The target is a DUF2867 domain-containing protein from Gammaproteobacteria. Its site is a largely hydrophobic, helical surface bordered by strands and loops.

Target sequence: MPVATSVPVDSLLASYQASGAFTDCYTLTVPGAITLPVWIEAFYTSRLFKVERGLIGLLMGMPASDALARQLALGELLHFSAWQVSARRPQEIVLAVGRTRSWLSVQPLPSNPPATRLFFGSAVVPLQPSGKLGVGFQALTGFHRLYSRCLLASAAQRLTAITAG

The starting design, a 66-residue minibinder: SKKSFKEFLKEAFDLFKKSYEKVLEFLEKNIDDDDEDGKELKKQYLFVFFYKFIQYVFIEGAYYSN

Modelled complex:
């Protein structure tokens, strides 16, 4: 089960948190030595994300495919669907749409057999300071938490199919 | 000139109605719901659509609400 965790202090996501952006972060540990490209591919070809991808293609005319997700994962693309690569390091990537950021990361664990800690996080970059959070914004936060955990779980399920094959 | 929160909501609602109609047309033409797998897939599309639209409204609405 994916769990909420603090934003890792040396991450690309942490720089958004330091600048005052809304951030959250979820993690799940899986068996195996999972690289960032494999994690990116699993996330963007997962069942739940493919529904989101299909809607974006329908409504915004920005279609994507599993082949394009693989190219993104390999670092061969700077744009995928509505997302633009904002930053990438060997073990983490940030994609941007408008004021939102999606962050994916992998952390190898020193274990035998090998295991990997997977991360999915988000940021919302403010254009200006907002006064306070209303009830509607709190409800959005709850939906976001649920959706983020579902995305991470869906990607982890996809990951077992990719690595088993 | 600066767009008001009321004008933003009106534009968002118009966008929602147009987008919802397109999603319903897509689902009817492309997903066979004679079985539970198709019914569930339609539900997933509608859930994700409503979530993403709500997310858009509240993220952009925070810009207009002072």
């Amino acid at each position: 089960m994916p769990v909420a965790t603090s934003v890792p202090v040396d991450s690309l996501l942490a720089s958004y948190q330091a600048s005052g952006a809304f951030t959250d972060c979820y993690t799940l540990t899986v068996p195996g030595a999972i690289t960032l490209p494999v994690w990116i591919e699993a996330f963007y070809t997962s069942r739940l994300f493919k529904v989101e991808r299909g809607l974006i293609g329908l409504l915004m005319g920005m279609p994507a495919s599993d082949a394009l997700a693989r190219q993104l994962a390999l670092g061969e693309l700077l744009h995928f669907s509505a997302w633009q690569v904002s930053a990438r390091r060997p073990q983490e990537i940030v994609l941007a749409v408008g004021r939102t950021r999606s962050w994916l990361s992998v952390q190898p664990l020193p274990s035998n057999p090998p295991a990997t800690r997977l991360f999915f996080g988000s940021a919302v970059v403010p254009l200006q300071p907002s006064g306070k959070l209303g009830v509607g914004f709190q409800a959005l936060t709850g939906f976001h938490r649920l959706y983020s955990r579902c995305l991470l779980a869906s990607a982890a399920q996809r990951l077992t199919a990719i690595t088993a094959g | 000139s600066k767009k008001s929160f009321k004008e933003f909501l009106k534009e968002a609602f118009d966008l929602f109605k147009k987008s919802y109609e397109k999603v319903l047309e897509f689902l009817e033409k492309n997903i066979d719901d004679d079985d539970e797998d198709g019914k569930e897939l339609k539900k997933q599309y509608l859930f994700v659509f409503f979530y993403k639209f709500i997310q858009y409204v509240f993220i952009e609405g925070a810009y207009y609400s002072n």

Binder helix 1 rests on target Leu55, Leu58 and Leu59, while helix 2 runs from target Val51 and Glu52, past Tyr147 and Leu140, to Arg99 and Leu127. Nothing here is measured; every structure and outcome is a prediction. Each mutant is made from, and compared with, the best design so far, called the incumbent.

## Mutant 1

What do L41V, F49M and I54L do together in helix 2?

Result: The mutant is predicted to bind worse. Binder Met49 meets target Leu55 instead of Leu59, Leu54 settles against target Phe143, and Val41 loses a marginal contact with target Val51. Losing the aromatic ring may matter, but no substitution is isolated.

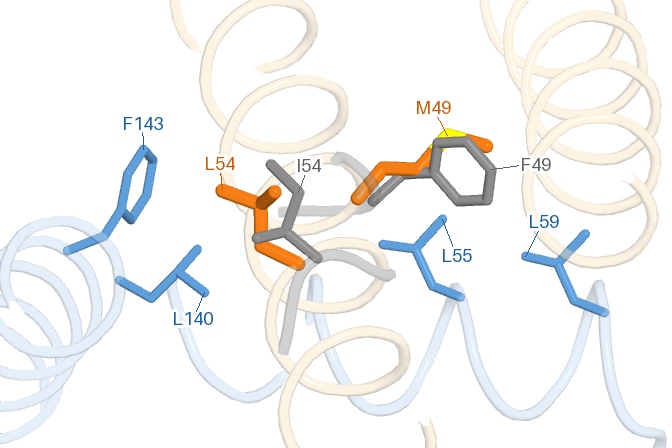
F49M and I54L near target Leu55, Leu59, Leu140 and Phe143, with old side chains gray, new ones orange and target residues blue. Each close-up shows one of several predicted models, with close polar atoms joined by dashes; the text goes by what most predictions agree on, which may be fewer bonds.

## Mutant 2

What happens when F58A removes a ring from helix 2?

Result: The modelled interaction gets stronger, and F58A is kept. Binder Phe58 lies against target Gly136 and Leu140; alanine retains the Leu140 contact with just a methyl group. The ring may be too bulky for this spot.

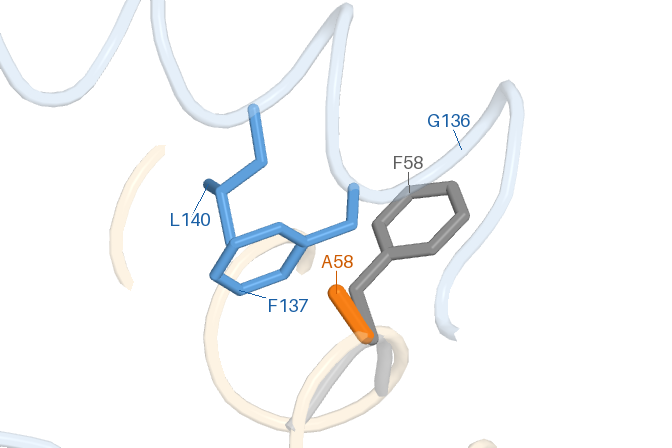
F58A beside target Gly136, Phe137 and Leu140.

## Mutant 3

How does K52V, midway along helix 2, fare?

Result: It is predicted to be very damaging. Binder Lys52 forms a salt bridge with target Glu52, which valine cannot do, and the mutant cannot be placed reliably on the target. Either the lost charge or valine's short, branched shape could be responsible.

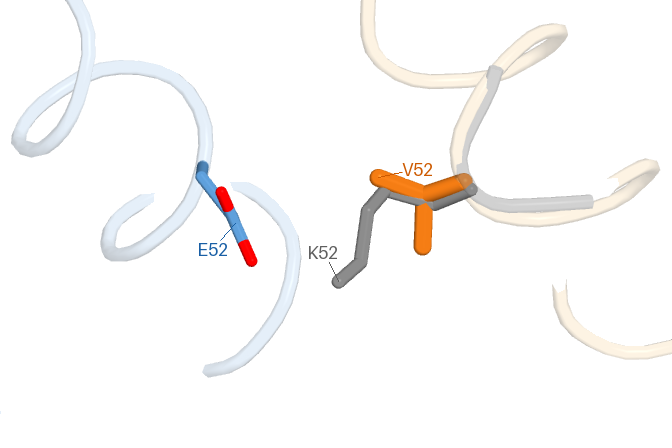
K52V beside target Glu52.

## Mutant 4

What follows from the conservative substitutions Y45F, K52R and E60D?

Result: Predicted binding is far worse, with no dependable model of the complex. In the incumbent, binder Tyr45 covers target Val51 and Leu55, while Lys52 and Glu60 pair with target Glu52 and Arg99, respectively. The charges survive, so altered reach or the missing hydroxyl may be at fault.

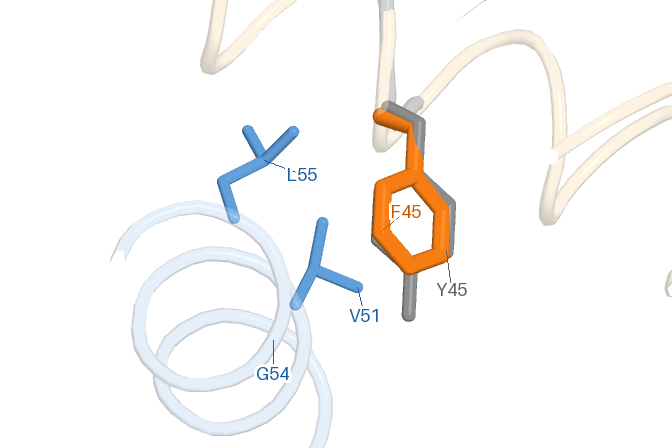
Y45F near target Val51, Gly54 and Leu55.

## Mutant 5

How do Y45M, Y51D and A58M act together?

Result: The combination is predicted to be very harmful, leaving the binder's placement uncertain. Binder Tyr51 nestles among target Phe143, His144 and Tyr147 and hydrogen-bonds to the histidine. Aspartate plausibly suits this aromatic patch poorly, though either methionine could also contribute.

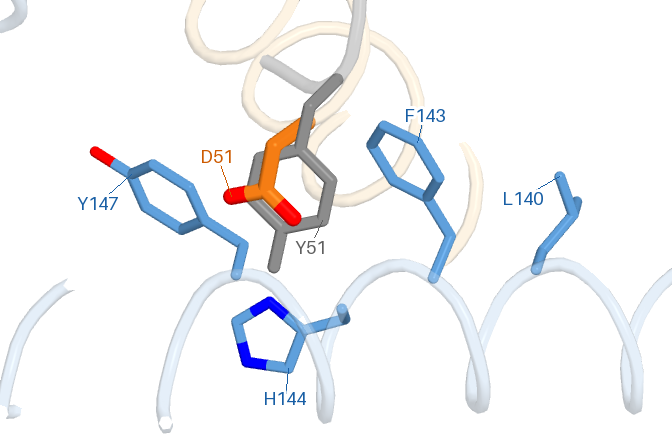
Y51D near target Leu140, Phe143, His144 and Tyr147.

## Mutant 6

What does the charge reversal E25K do in helix 1?

Result: It is predicted to be harmless but no improvement, so the incumbent stays. Neither side chain at binder position 25 steadily contacts the target, which probably explains the indifference despite some added packing elsewhere.

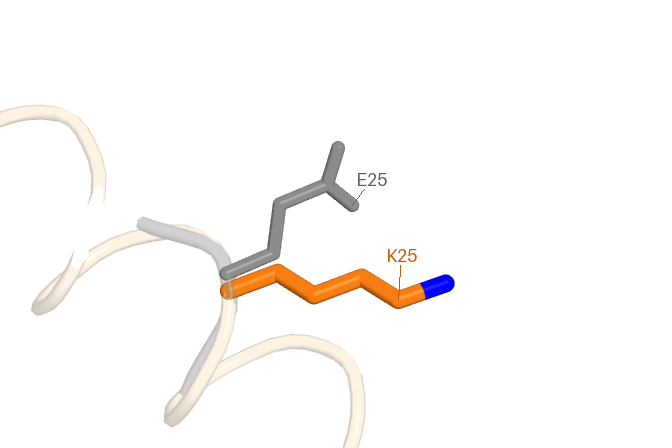
E25K, with no target residue close enough to be drawn.

## Mutant 7

What is the effect of E60A, late in helix 2?

Result: The modelled interaction gets much weaker. Alanine removes the salt bridge from binder Glu60 to target Arg99, and no convincing bound arrangement emerges. An acidic group near this arginine appears valuable.

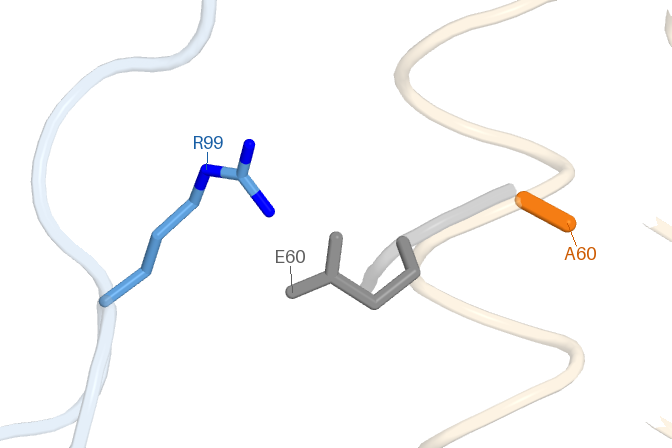
E60A beside target Arg99, with the mutant laid onto the earlier design's pose.

## Mutant 8

What if V48L, F49W and A58V enlarge three hydrophobic side chains?

Result: This mutant is predicted to bind far worse and has no trustworthy placement. Binder Val48 normally sits among target Val51, Glu52, Leu55 and Tyr147, with Phe49 on target Leu59 and Ala58 on target Leu140. Crowding is a reasonable inference, though its source is unresolved.

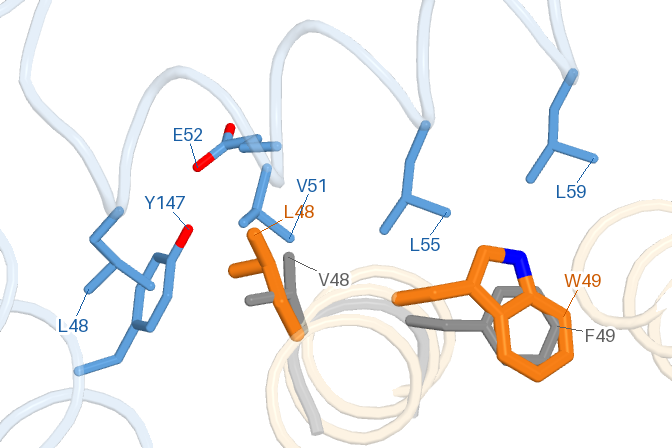
V48L and F49W laid onto the earlier design's pose, near target Val51, Glu52, Leu55, Leu59 and Tyr147.

## Mutant 9

What comes of shortening a helix 2 side chain with Q55N?

Result: The substitution is predicted to be tolerated, without benefit, and is not kept. Binder Gln55 grazes target Leu140 and His144, whereas asparagine brushes target Phe137. Neither amide seems to contribute much.

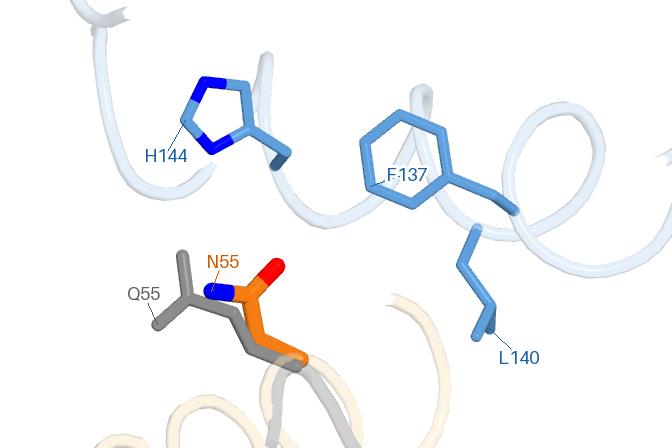
Q55N near target Phe137, Leu140 and His144.

## Mutant 10

How does S65E, in the binder's terminal loop, fare?

Result: S65E is predicted to be advantageous and joins the incumbent. Serine only skims target Gly131, but glutamate hydrogen-bonds to the backbone of target Val135 and Gly136, plausibly anchoring the tail. Binder Ile54 and Ile59 also gain contacts with target Leu140 and Phe137, respectively.

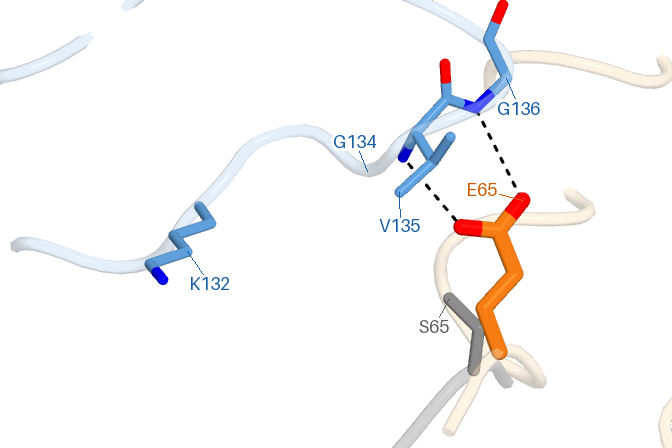
S65E near target Lys132, Gly134, Val135 and Gly136.

## Mutant 11

What does E65N do at the same position?

Result: The modelled interaction gets weaker, so binder Glu65 stays. Asparagine makes no lasting target contact, and binder Ile54 leaves target Leu140. The backbone hydrogen bonds seem to need glutamate's reach, its charge or both.

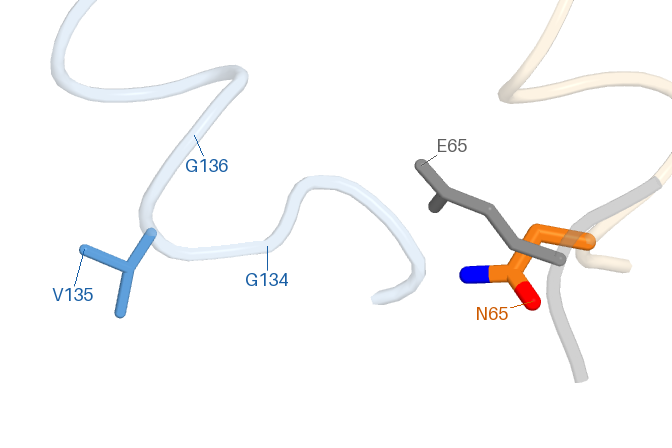
E65N near target Gly134, Val135 and Gly136.

## Mutant 12

What happens with Q44L, earlier in helix 2?

Result: The mutant is predicted to bind better and becomes the incumbent. Glutamine hardly reaches target Arg47 and Val51, while leucine sits against Val51, probably extending the hydrophobic interface. Elsewhere, target Tyr147 trades binder Val48 for Lys52, and binder Tyr51 loses its packing against target His144.

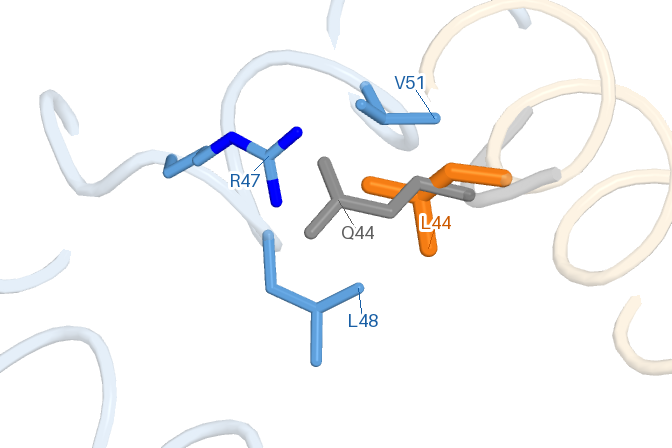
Q44L near target Arg47, Leu48 and Val51.

## Mutant 13

How does K52L compare with the incumbent?

Result: Predicted binding is about the same, and the incumbent stays. Binder Leu52 gives up the salt bridge but lies against target Glu52 and Leu55, while nearby packing rearranges. The charge thus looks dispensable here. Valine may have suffered from shorter reach or lower helix propensity, although it was tried in an earlier design.

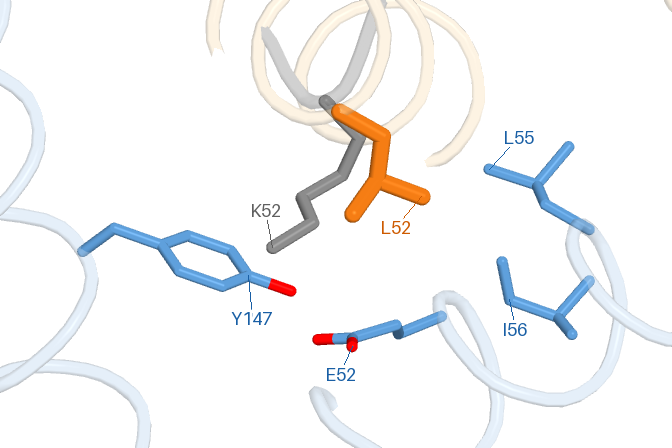
K52L near target Glu52, Leu55, Ile56 and Tyr147.

## Mutant 14

What is the effect of L44G?

Result: It is predicted to be highly damaging. Glycine keeps only a faint contact with target Val51, and binder Phe49 slips off target Leu55. Lost hydrophobic surface and a more flexible helix are both likely costs.

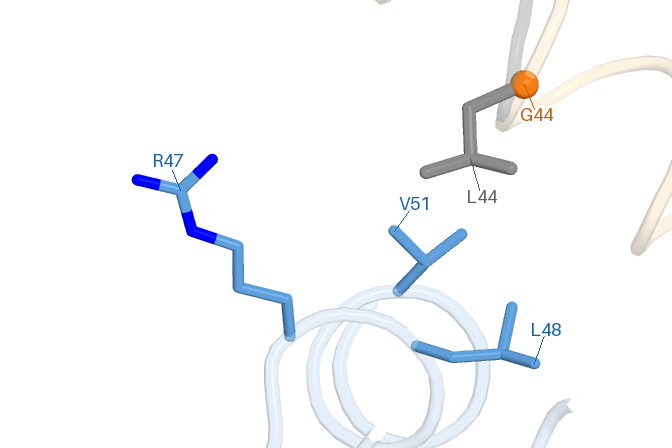
L44G near target Arg47, Leu48 and Val51.

## Mutant 15

What does A62S do near the end of helix 2?

Result: The modelled interaction is essentially unchanged, and serine is not kept. Alanine's packing against target Leu133 gives way to glancing contacts with target Arg99, Gln128, Leu133 and Gly134. Binder Glu60 also loses its salt bridge, so that bridge alone may not explain the E60A outcome.

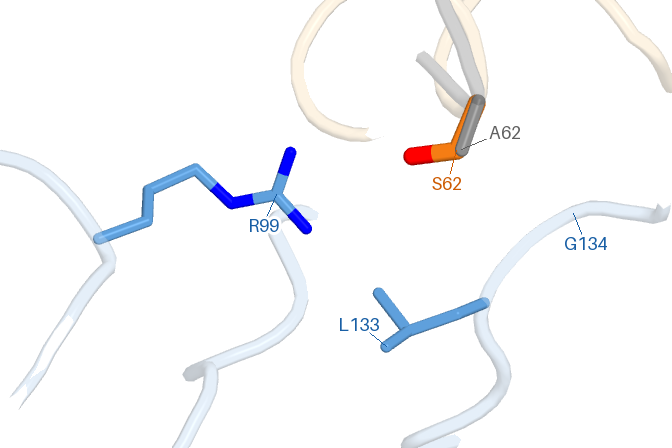
A62S near target Arg99, Leu133 and Gly134.

## Mutant 16

What do K52L, A62E and Y63K do together?

Result: The combination is predicted to be helpful, and all three are kept. Binder Glu62 takes over from Glu60 in pairing with target Arg99 and also contacts target Leu127 and Gly134. Binder Lys63 retains tyrosine's contact with target Leu127 but loses those with Gln128, and binder Leu52 again meets target Glu52 and Leu55. Since K52L alone is neutral, the gain probably involves A62E or Y63K, but neither is isolated.

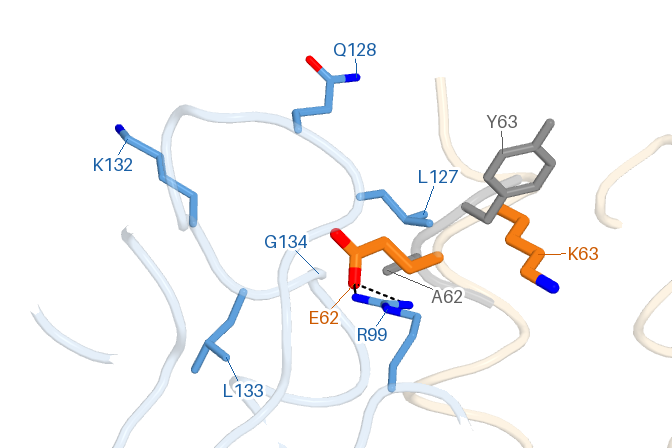
A62E and Y63K near target Arg99, Leu127, Gln128, Leu133 and Gly134.

## What the predictions favor

Mutant 16 is the best design overall. It carries Q44L, K52L, F58A, A62E, Y63K and S65E, and is predicted to bind far better than the starting design.

Final sequence: SKKSFKEFLKEAFDLFKKSYEKVLEFLEKNIDDDDEDGKELKKLYLFVFFYLFIQYVAIEGEKYEN

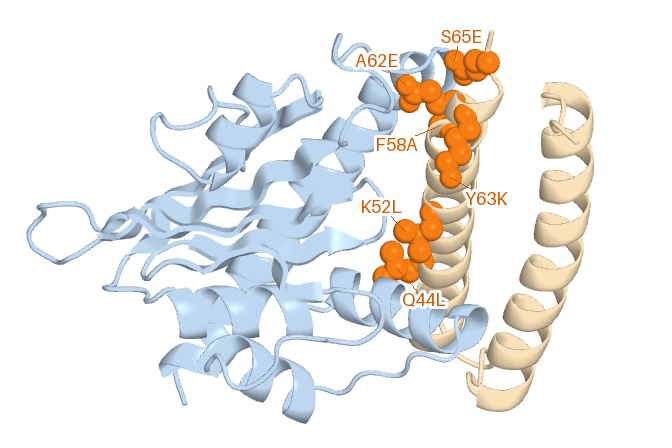
The final complex, with the target pale blue, the binder pale orange and side chains that differ from the start as orange spheres.

The predictions favor a continuous hydrophobic face. Binder Leu44, Tyr45, Val48 and Phe49 cover the target helix from Leu48 to Leu59, supported by Val23 and Phe26 of helix 1. Aromatic binder Tyr51 meets target Phe143, His144 and Tyr147, while Ile54 and Ile59 reach target Leu140 and Phe137. Binder position 52 accepts lysine or leucine, and position 58 prefers alanine to phenylalanine.

Toward the binder's C terminus, they favor an acidic side chain near target Arg99, from position 60 or 62, and glutamate at 65 to reach the target backbone at Val135.

They disfavor glycine at binder position 44, valine at 52, alanine at 60 and asparagine at 65. Aspartate at 51 and extra bulk at 48, 49 and 58 also look risky, though that evidence comes mostly from combined substitutions.